The target is a lipocalin from the Ascaridoidea, a group of parasitic roundworms. The binder is an antibody Fv, and its site is a stretch of strands and neighbouring loops where basic side chains lie beside hydrophobic ones. All structures and outcomes here are model predictions, untested by experiment.

Target sequence: MRMLLASIICLMMVLESSSPCKIMLTIISKTVNPFLFQAIVPAIRVKTAITEFVYKEQTRVTVVEGMKCHEKRWILKTWKKLGSQWVAAKERRMKLDGNGRLNITVFDNYVPILYSRMGIVCSFGPC

Starting design: VH: EVQLQQSGAELVKAGASVKLSCPASGLTLTNNVAHWVKQRPEQGLEWIGRIVLDRGYTKFDPKFQGKATITADTSSNTAYLQLSSLTSEDTAVYYCARVDGDDLVYWGQGTTLTVSS VL: DIQMTQSSSSFSVSLGDRVTITCKATEDVSYNLAWYQQKPGSAPRLLISGAETLYTGVPSRFSGSGSGKDYTLSITSLQTEDVATYYCQQYYSSVRTFGGGTKLEIK

Computed backbone of the complex, before any changes:
């Protein structure tokens, strides 16, 4: 019993220091223009689904989960509609990690802007 | 309403140390990073470093390592800047700022530090 | 470290002018660039986030543009209250760096 409790406490401390990553992404359209959005998290080999936004105030939620998500920069990509085709719009690279939530807002310029975030920071490294 | 009320002006002798404070009110958990910025008279802005208050993680511009120490007290929502081995080059206004997202949105009024010989 | 260069330290300007201030990084900062305004005796004020996005409450005569290493702040009809010093800052690196500043002065 006592060794099991000490192991649980030690494991919990190790989890806090090992940089777990669990981030609820809320993507919010603030444009009437159609766009696609994708987040790529190379450190954990995750790509979110490419999500279509077609009206202002549309929102979508996804979760990224893993360990040490900051070890490689995240890639936030948007595509815009040109006629009937999707073409690359903006690509923004940044370091993100943490356990919490993050709002990503897209305006007419298609640059993903990180608004309100809770518990999302770079880890101990050069972030 | 967010308010950053920096500590008052300091006149300090060369060779000494000083600790500047930046208590904040009206902030939420999304504003838990504090930055320090130096501005010498008639000069531009220089980024010193930042601290994540609830975790204590710091990062500094290399030119301030060994000169600057940044600490925080989460219970009082206060960030601190300590400067050591003061010289005339440290005479400046020191700003603290708190983030919204990645941006330095909430700024203190600045603390004027004068280093005398 | 990433160095930021603003091409002019000052401009002499007239009210109503279109003003363009440039900022060049030593490496690609991928839209991780902000613009700040500072008036004498005051703390800096955020104008532009993410290279191109006006922060809340900033007049629409301000705009930001650019990509890669090269970024621009524009003012499309200078007002008296726009006389200030303007700084870019990259935050692509965990070590942030400001440009040297560009001061606007009335002729």
């Amino acid at each position: 019993m006592r060794m099991l409790l000490a192991s649980i406490i030690c494991l919990m401390m190790v989890l806090e220091s090992s940089s777990p990553c669990k981030i609820m992404l809320t993507i919010i359209s603030k444009t009437v223009n159609p766009f696609l959005f994708q987040a790529i998290v190379p450190a954990i080999r995750v790509k979110t689904a490419i999500t279509e936004f077609v009206y202002k105030e549309q929102t979508r939620v996804t979760v990224v989960e893993g360990m040490k998500c900051h070890e490689k920069r995240w890639i936030l990509k948007t595509w815009k509609k040109l006629g009937s085709q999707w073409v690359a719009a903006k690509e923004r690279r940044m370091k993100l990690d943490g356990n919490g939530r993050l709002n990503i807002t897209v305006f007419d310029n298609y640059v993903p802007i990180l608004y309100s975030r809770m518990g999302i920071v770079c880890s101990f490294g050069p972030c | 309403e967010v308010q950053l009320q920096q500590s008052g002006a300091e006149l300090v002798k060369a060779g000494a140390s000083v600790k500047l404070s930046c208590p904040a009110s009206g902030l939420t958990l999304t504003n838990n990073v504090a930055h320090w910025v130096k501005q010498r008279p008639e000069q531009g802005l220089e980024w010193i470093g930042r601290i994540v208050l609830d975790r204590g993680y710091t990062k500094f511009d290399p030119k301030f390592q060994g000169k600057a120490t940044i600490t925080a007290d989460t219970s009082s929502n206060t960030a601190y800047l300590q400067l050591s081995s003061l010289t005339s080059e440290d005479t400046a206004v020191y700003y603290c700022a708190r983030v919204d997202g990645d941006d330095l949105v909430y700024w203190g009024q600045g603390t004027t530090l004068t280093v005398s010989s | 470290d990433i160095q930021m260069t603003q091409s002019s330290s000052s401009f002499s300007v007239s009210l109503g002018d279109r003003v363009t201030i440039t900022c060049k990084a030593t490496e690609d900062v991928s839209y991780n660039l902000a613009w700040y305004q500072q008036k004498p005796g005051s703390a800096p004020r955020l104008l532009i986030s993410g290279a191109e996005t006006l922060y809340t409450g900033v007049p629409s005569r301000f705009s930001g543009s650019g990509s890669g290493k090269d970024y621009t702040l524009s003012i499309t009809s200078l007002q008296t209250e726009d006389v200030a010093t303007y700084y870019c800052q990259q935050y692509y690196s965990s070590v942030r760096t400001f440009g040297g500043g560009t001061k606007l002065e009335i002729k």

Numbering is sequential along each chain. H: and L: mark the binder's heavy and light chains, and residues without a prefix belong to the target. The baseline is the best design so far.

## Round 1: L:Asn32 and L:Glu52

In CDR-L1, L:Asn32 hydrogen-bonds to Arg92 and the backbone of Arg93. In CDR-L2, L:Glu52 forms a salt bridge with Lys90 and a backbone hydrogen bond to Asn109. Is the L:p.Asn32Tyr + L:p.Glu52Tyr variant predicted to bind worse than the baseline?

Yes, far worse, and it has no reliable pose. Bulky rings probably cannot reproduce these polar contacts, though either substitution could be responsible.

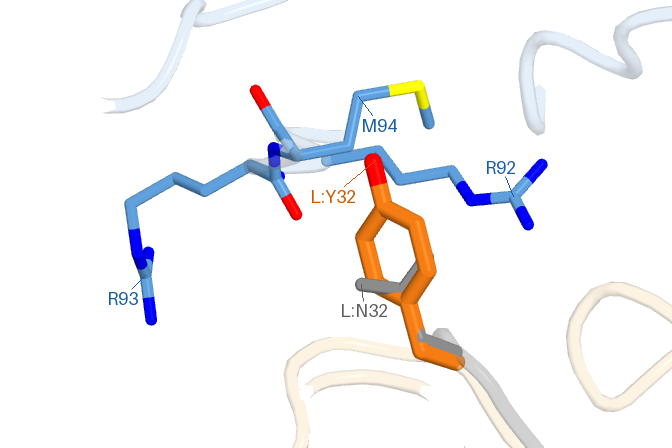
L:p.Asn32Tyr, overlaid on the earlier pose, with the old side chain in gray, the new in orange and target Arg92, Arg93 and Met94 in blue. Here and below, any dashes link polar atoms that lie close in one sampled model; the text counts only contacts that most of the models share.

## Round 2: L:Tyr91 and L:Tyr92

In CDR-L3, L:Tyr91 hydrogen-bonds to Arg92. L:Tyr92 rests against Arg73 and Arg93, and its backbone bonds to Arg73. How would L:p.Tyr91Thr + L:p.Tyr92Phe change predicted engagement with the target?

It weakens engagement greatly, leaving the binder's placement uncertain. Phenylalanine keeps both the ring and the backbone, so the contacts give no clear explanation.

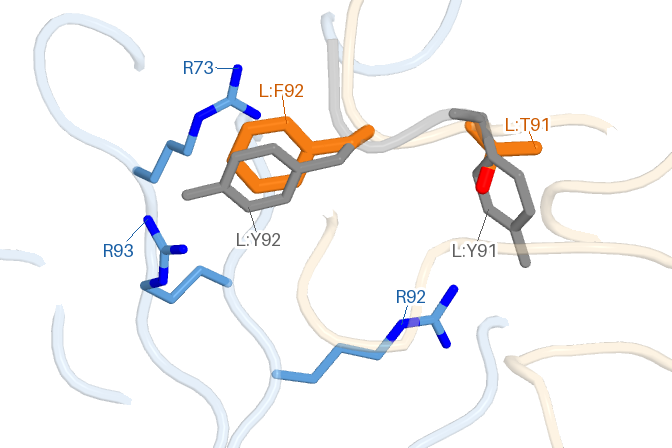
L:p.Tyr91Thr + L:p.Tyr92Phe with Arg73, Arg92 and Arg93.

## Round 3: H:Asp54 and H:Lys59

Neither of these CDR-H2 residues has a steady contact with the target. Would H:p.Asp54Ser + H:p.Lys59Phe leave the binder binding any differently?

Yes, more strongly in the model, and the pair enters the baseline. The pose shifts, H:Phe59 meets Pro126, and L:Glu52 settles against Asn109, while H:Ser54 stays clear of the target. An aromatic ring against proline is a plausible gain, but neither substitution is tested alone.

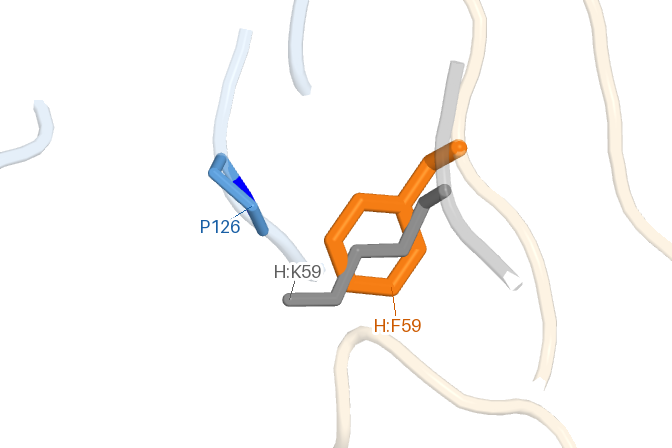
H:p.Lys59Phe with Pro126.

## Round 4: H:Val33 and L:Thr53

H:Val33, in CDR-H1, makes no lasting contact. L:Thr53, in CDR-L2, lies against Phe107 and Ile113 and hydrogen-bonds to Asn109. Were the binder to carry H:p.Val33Tyr + L:p.Thr53Leu, how would it fare?

Far worse than the baseline, the model predicts, with no dependable pose. Leucine lacks the hydroxyl to bond with Asn109, and either larger side chain could crowd its surroundings.

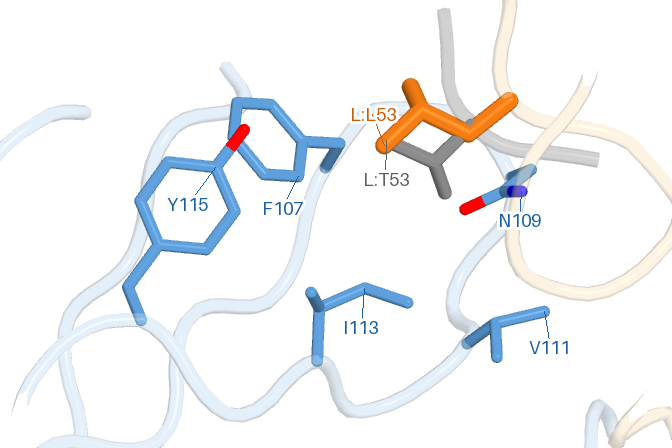
L:p.Thr53Leu with Phe107, Asn109, Val111, Ile113 and Tyr115.

## Round 5: H:Gly101 and L:Glu52

The backbone of H:Gly101, in CDR-H3, bonds to Arg117. L:Glu52 pairs with Lys90 and contacts Asn109 and Val111. If H:p.Gly101Glu + L:p.Glu52Leu went into the binder, would the complex be more or less stable?

Much less stable, by prediction. In a shifted pose, H:Glu101 contacts Arg117, Met118 and Gly119, and H:Asp103 gains a salt bridge to Arg117. But L:Leu52 keeps only Val111, and L:Thr53 loses Phe107. Losing the Lys90 salt bridge may outweigh the gains, which would also fit round 1.

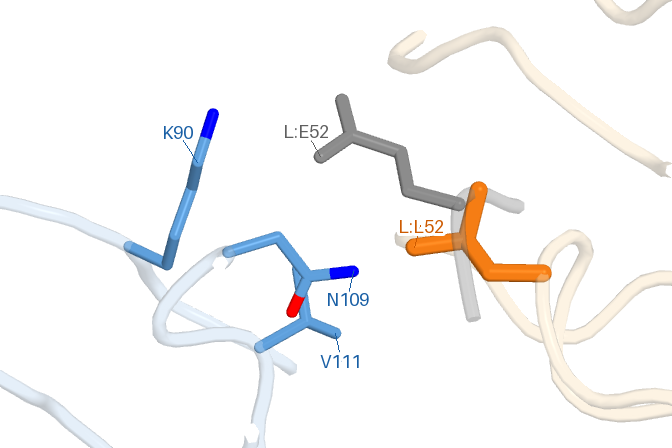
L:p.Glu52Leu with Lys90, Asn109 and Val111.

## Round 6: H:Asp100 and H:Asp102

In CDR-H3, H:Asp100 grazes Tyr115, while H:Asp102 touches Leu114 and forms a salt bridge with Arg117. Is H:p.Asp100Lys + H:p.Asp102Trp predicted to bind worse than the baseline?

No, it is better, and both substitutions are kept. The pose moves, and H:Trp102 nestles among Met94, Leu96, Leu102, Leu114, Arg117 and Cys127. H:Gly101 gains a backbone bond with Tyr115, which H:Lys100 only skims. Covering this largely hydrophobic patch probably repays the lost salt bridge, though the lysine may contribute too.

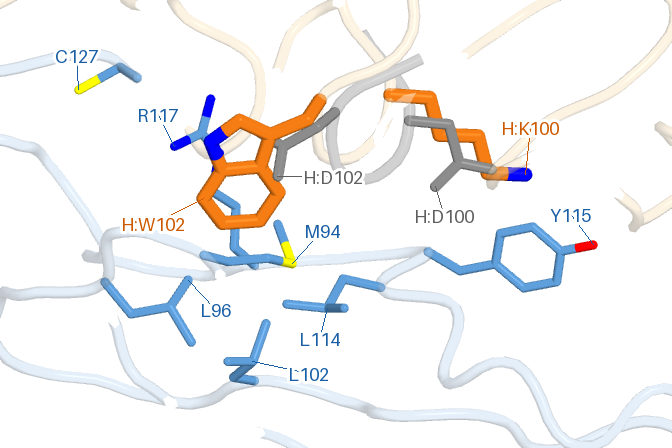
H:p.Asp100Lys + H:p.Asp102Trp with Met94, Leu96, Leu102, Leu114, Tyr115, Arg117 and Cys127.

## Round 7: L:Tyr92 and L:Arg96

L:Tyr92 lies against Arg73 and bonds to it through the backbone. L:Arg96, also in CDR-L3, hydrogen-bonds to the backbone of Cys127. How would L:p.Tyr92Gln + L:p.Arg96Trp change engagement?

It sharply weakens predicted engagement, and no clear binding mode emerges. Glutamine gives up the tyrosine's ring, and tryptophan lacks arginine's flexible reach, so either could be at fault.

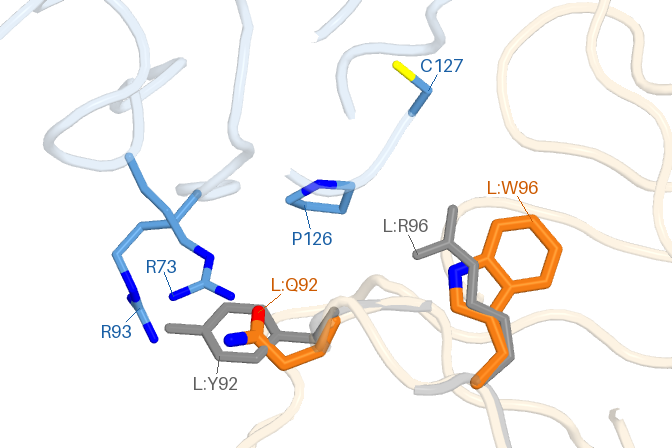
L:p.Tyr92Gln + L:p.Arg96Trp, overlaid on the earlier pose, with Arg73, Arg93, Pro126 and Cys127.

## Round 8: H:Arg55 and L:Tyr92

H:Arg55, in CDR-H2, brushes Val121, and L:Tyr92 contacts Arg73 as before. Would H:p.Arg55Gly + L:p.Tyr92Thr make any difference to binding?

Yes, predicted binding is far weaker, and the pose is unresolved. Phenylalanine, glutamine and threonine at L:92 have each appeared in a poor variant. The whole tyrosine, hydroxyl included, may matter, but each came with a second substitution.

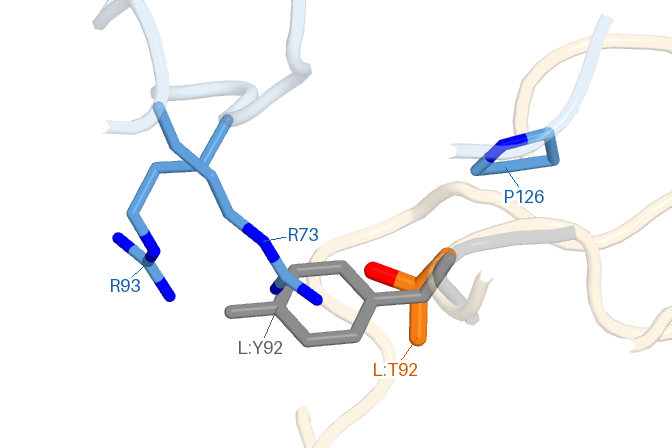
L:p.Tyr92Thr with Arg73, Arg93 and Pro126.

## Round 9: L:Gly50

This CDR-L2 glycine lightly touches Arg92, Val111 and Ile113. Were the binder to carry L:p.Gly50Met, how would it compare with the baseline?

It is expected to fare far worse, with no trustworthy placement. The target probably comes too close here to leave room for a long side chain.

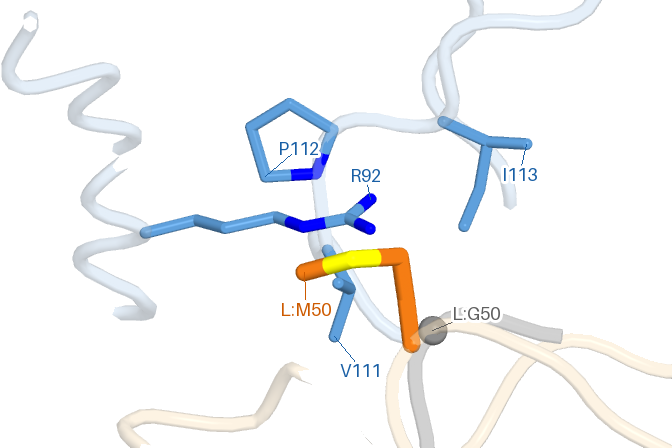
L:p.Gly50Met, overlaid on the earlier pose, with Arg92, Val111, Pro112 and Ile113.

## Round 10: H:Val52 and L:Ser49

H:Val52, in CDR-H2, has no consistent contact, and the framework residue L:Ser49 just reaches Ile113. With H:p.Val52Ile + L:p.Ser49Phe, would the complex be more or less stable?

About equally stable in the model, so the baseline stays. L:Phe49 lies against Ile113 and Tyr115, and H:Ile52 grazes Val121 and Cys122. H:Asp103 gains a salt bridge to Arg92, and H:Trp102 a backbone bond with Leu114. However, H:Trp102 leaves Arg117 and H:Gly101 loses its bond with Tyr115, so gains and losses seem to cancel.

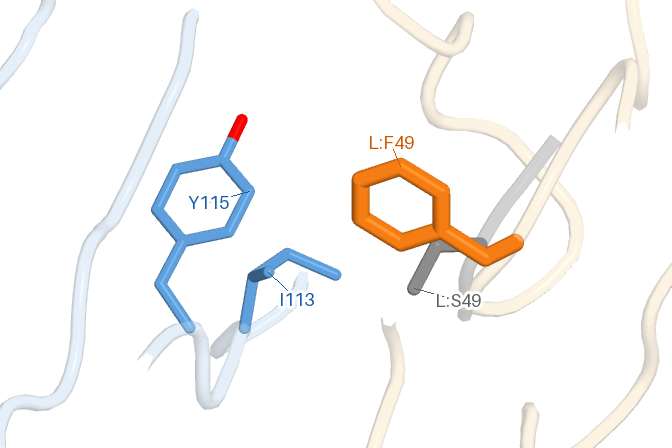
L:p.Ser49Phe with Ile113 and Tyr115.

## Round 11: L:Tyr31

In CDR-L1, L:Tyr31 rests on Lys90, Arg92 and Val111. Is L:p.Tyr31Asn predicted to bind worse than the baseline?

Yes, much worse, and the model cannot place it with confidence. A small amide probably cannot cover the valine and the long aliphatic stems of lysine and arginine as a ring does.

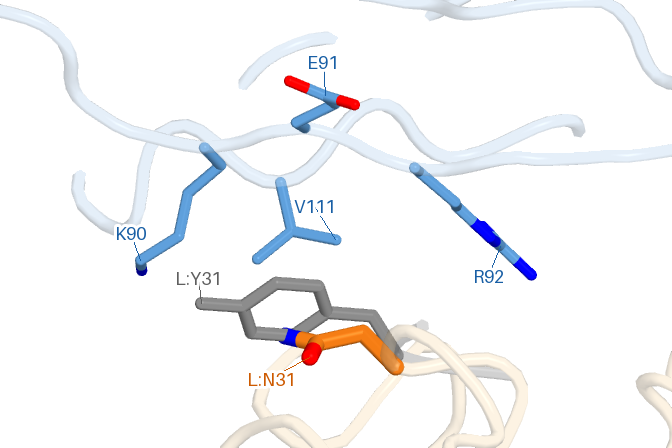
L:p.Tyr31Asn, overlaid on the earlier pose, with Lys90, Glu91, Arg92 and Val111.

## Round 12: H:Val33 and L:Ser49

H:Val33 now brushes Arg117, and L:Ser49 is in light contact with Ile113. How would H:p.Val33Ile + L:p.Ser49Trp change engagement?

Predicted engagement falls steeply, and the pose is uncertain. Tryptophan may be too large where phenylalanine fitted. Alternatively, H:33 may tolerate nothing larger than valine, which would also fit round 4.

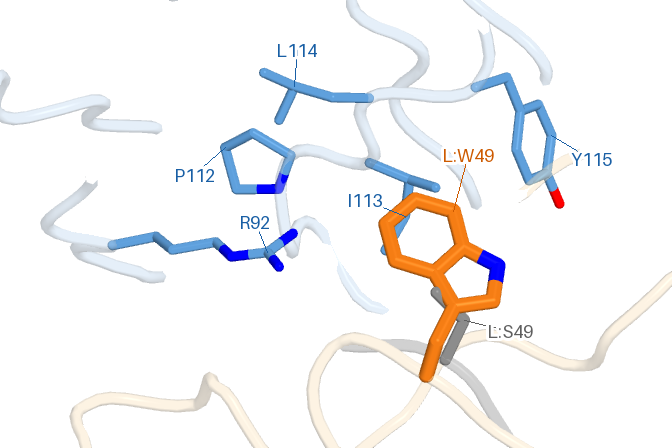
L:p.Ser49Trp, overlaid on the earlier pose, with Arg92, Pro112, Ile113, Leu114 and Tyr115.

## Round 13: L:Tyr31

The baseline's L:Tyr31 still spans Lys90, Arg92 and Val111. Would L:p.Tyr31Ser leave the binder binding any differently?

Yes, far more weakly by prediction, without a settled pose. Serine offers a hydroxyl but no ring, which supports the inference from round 11 that this position needs a broad packing surface.

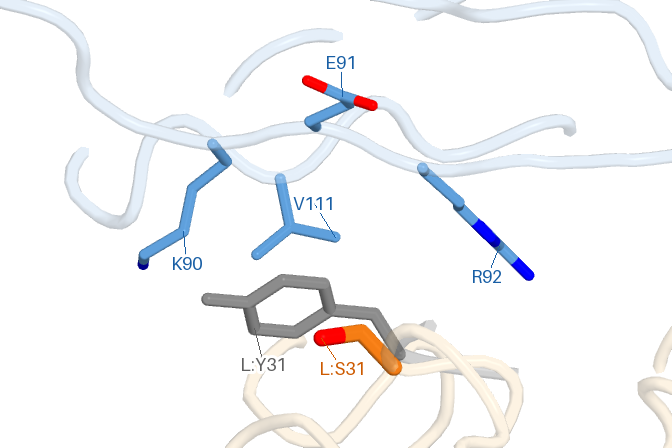
L:p.Tyr31Ser, overlaid on the earlier pose, with Lys90, Glu91, Arg92 and Val111.

## Round 14: L:Tyr91

L:Tyr91 hydrogen-bonds to Arg92. Were the binder to carry L:p.Tyr91Thr alone, how would it fare?

Better than the baseline in the prediction, and the substitution is kept. L:Thr91 only skims Arg92, but the pose shifts, bringing H:Arg50 to Phe124, H:Tyr57 to Cys127 and H:Trp102 to Ser123. The H:Gly101–Tyr115 bond is lost, as is packing of H:Trp102 on Arg117 and L:Glu52 on Val111.

The smaller side chain may let the binder settle against the target's C-terminal loop. This casts suspicion on L:p.Tyr92Phe in round 2, although the baseline has changed since then.

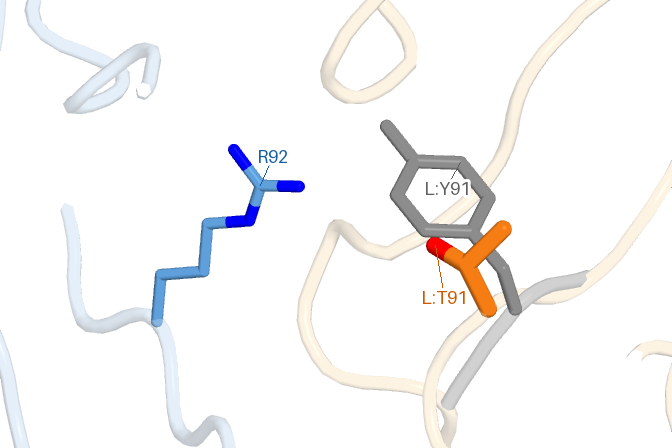
L:p.Tyr91Thr with Arg92.

## The resulting design

The best design carries H:p.Asp54Ser + H:p.Lys59Phe + H:p.Asp100Lys + H:p.Asp102Trp + L:p.Tyr91Thr. It is predicted to bind far better than the start, with a confidently modelled interface.

Final design: VH: EVQLQQSGAELVKAGASVKLSCPASGLTLTNNVAHWVKQRPEQGLEWIGRIVLSRGYTFFDPKFQGKATITADTSSNTAYLQLSSLTSEDTAVYYCARVKGWDLVYWGQGTTLTVSS VL: DIQMTQSSSSFSVSLGDRVTITCKATEDVSYNLAWYQQKPGSAPRLLISGAETLYTGVPSRFSGSGSGKDYTLSITSLQTEDVATYYCQQTYSSVRTFGGGTKLEIK

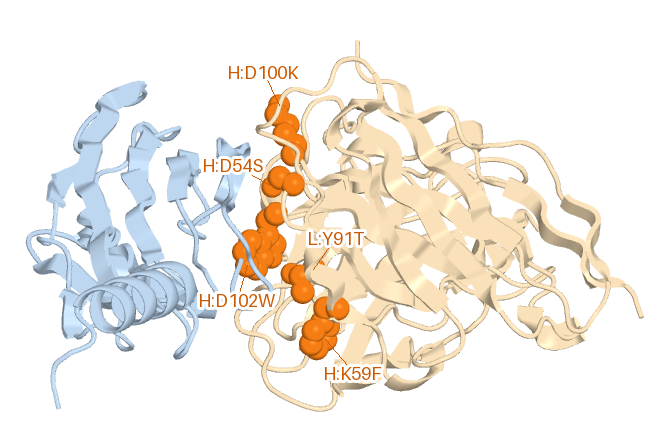
The whole final complex, with the target in pale blue, the binder in pale orange and the side chains that differ from the start as orange spheres.

## What this target wants

The predictions favor a light chain that meets the basic strand with both packing and polar contacts. Single substitutions give the clearest support to the ring of L:Tyr31 over Lys90, Arg92 and Val111, and to a tiny residue at L:50. Paired substitutions suggest keeping an amide at L:32 for Arg92 and Arg93, an acid at L:52 for Lys90, threonine at L:53 for Asn109 and tyrosine at L:92 for Arg73.

They also favor a large aromatic at H:102 against Met94 and Leu114, introduced together with H:Lys100, whose backbone bonds with Arg117. Threonine is preferred to tyrosine at L:91, in a pose where H:His35, H:Arg50, L:Ser94 and L:Arg96 gather around Phe124. H:Ser54 and H:Phe59 help as a pair, though neither is among the final contacts.

The predictions argue against small polar residues at L:31 and a long side chain at L:50. Less certainly, they disfavor tryptophan at L:49 or L:96, a larger residue at H:33, and giving up the light chain's polar contacts with Lys90, Arg92 and Asn109 for bulkier side chains.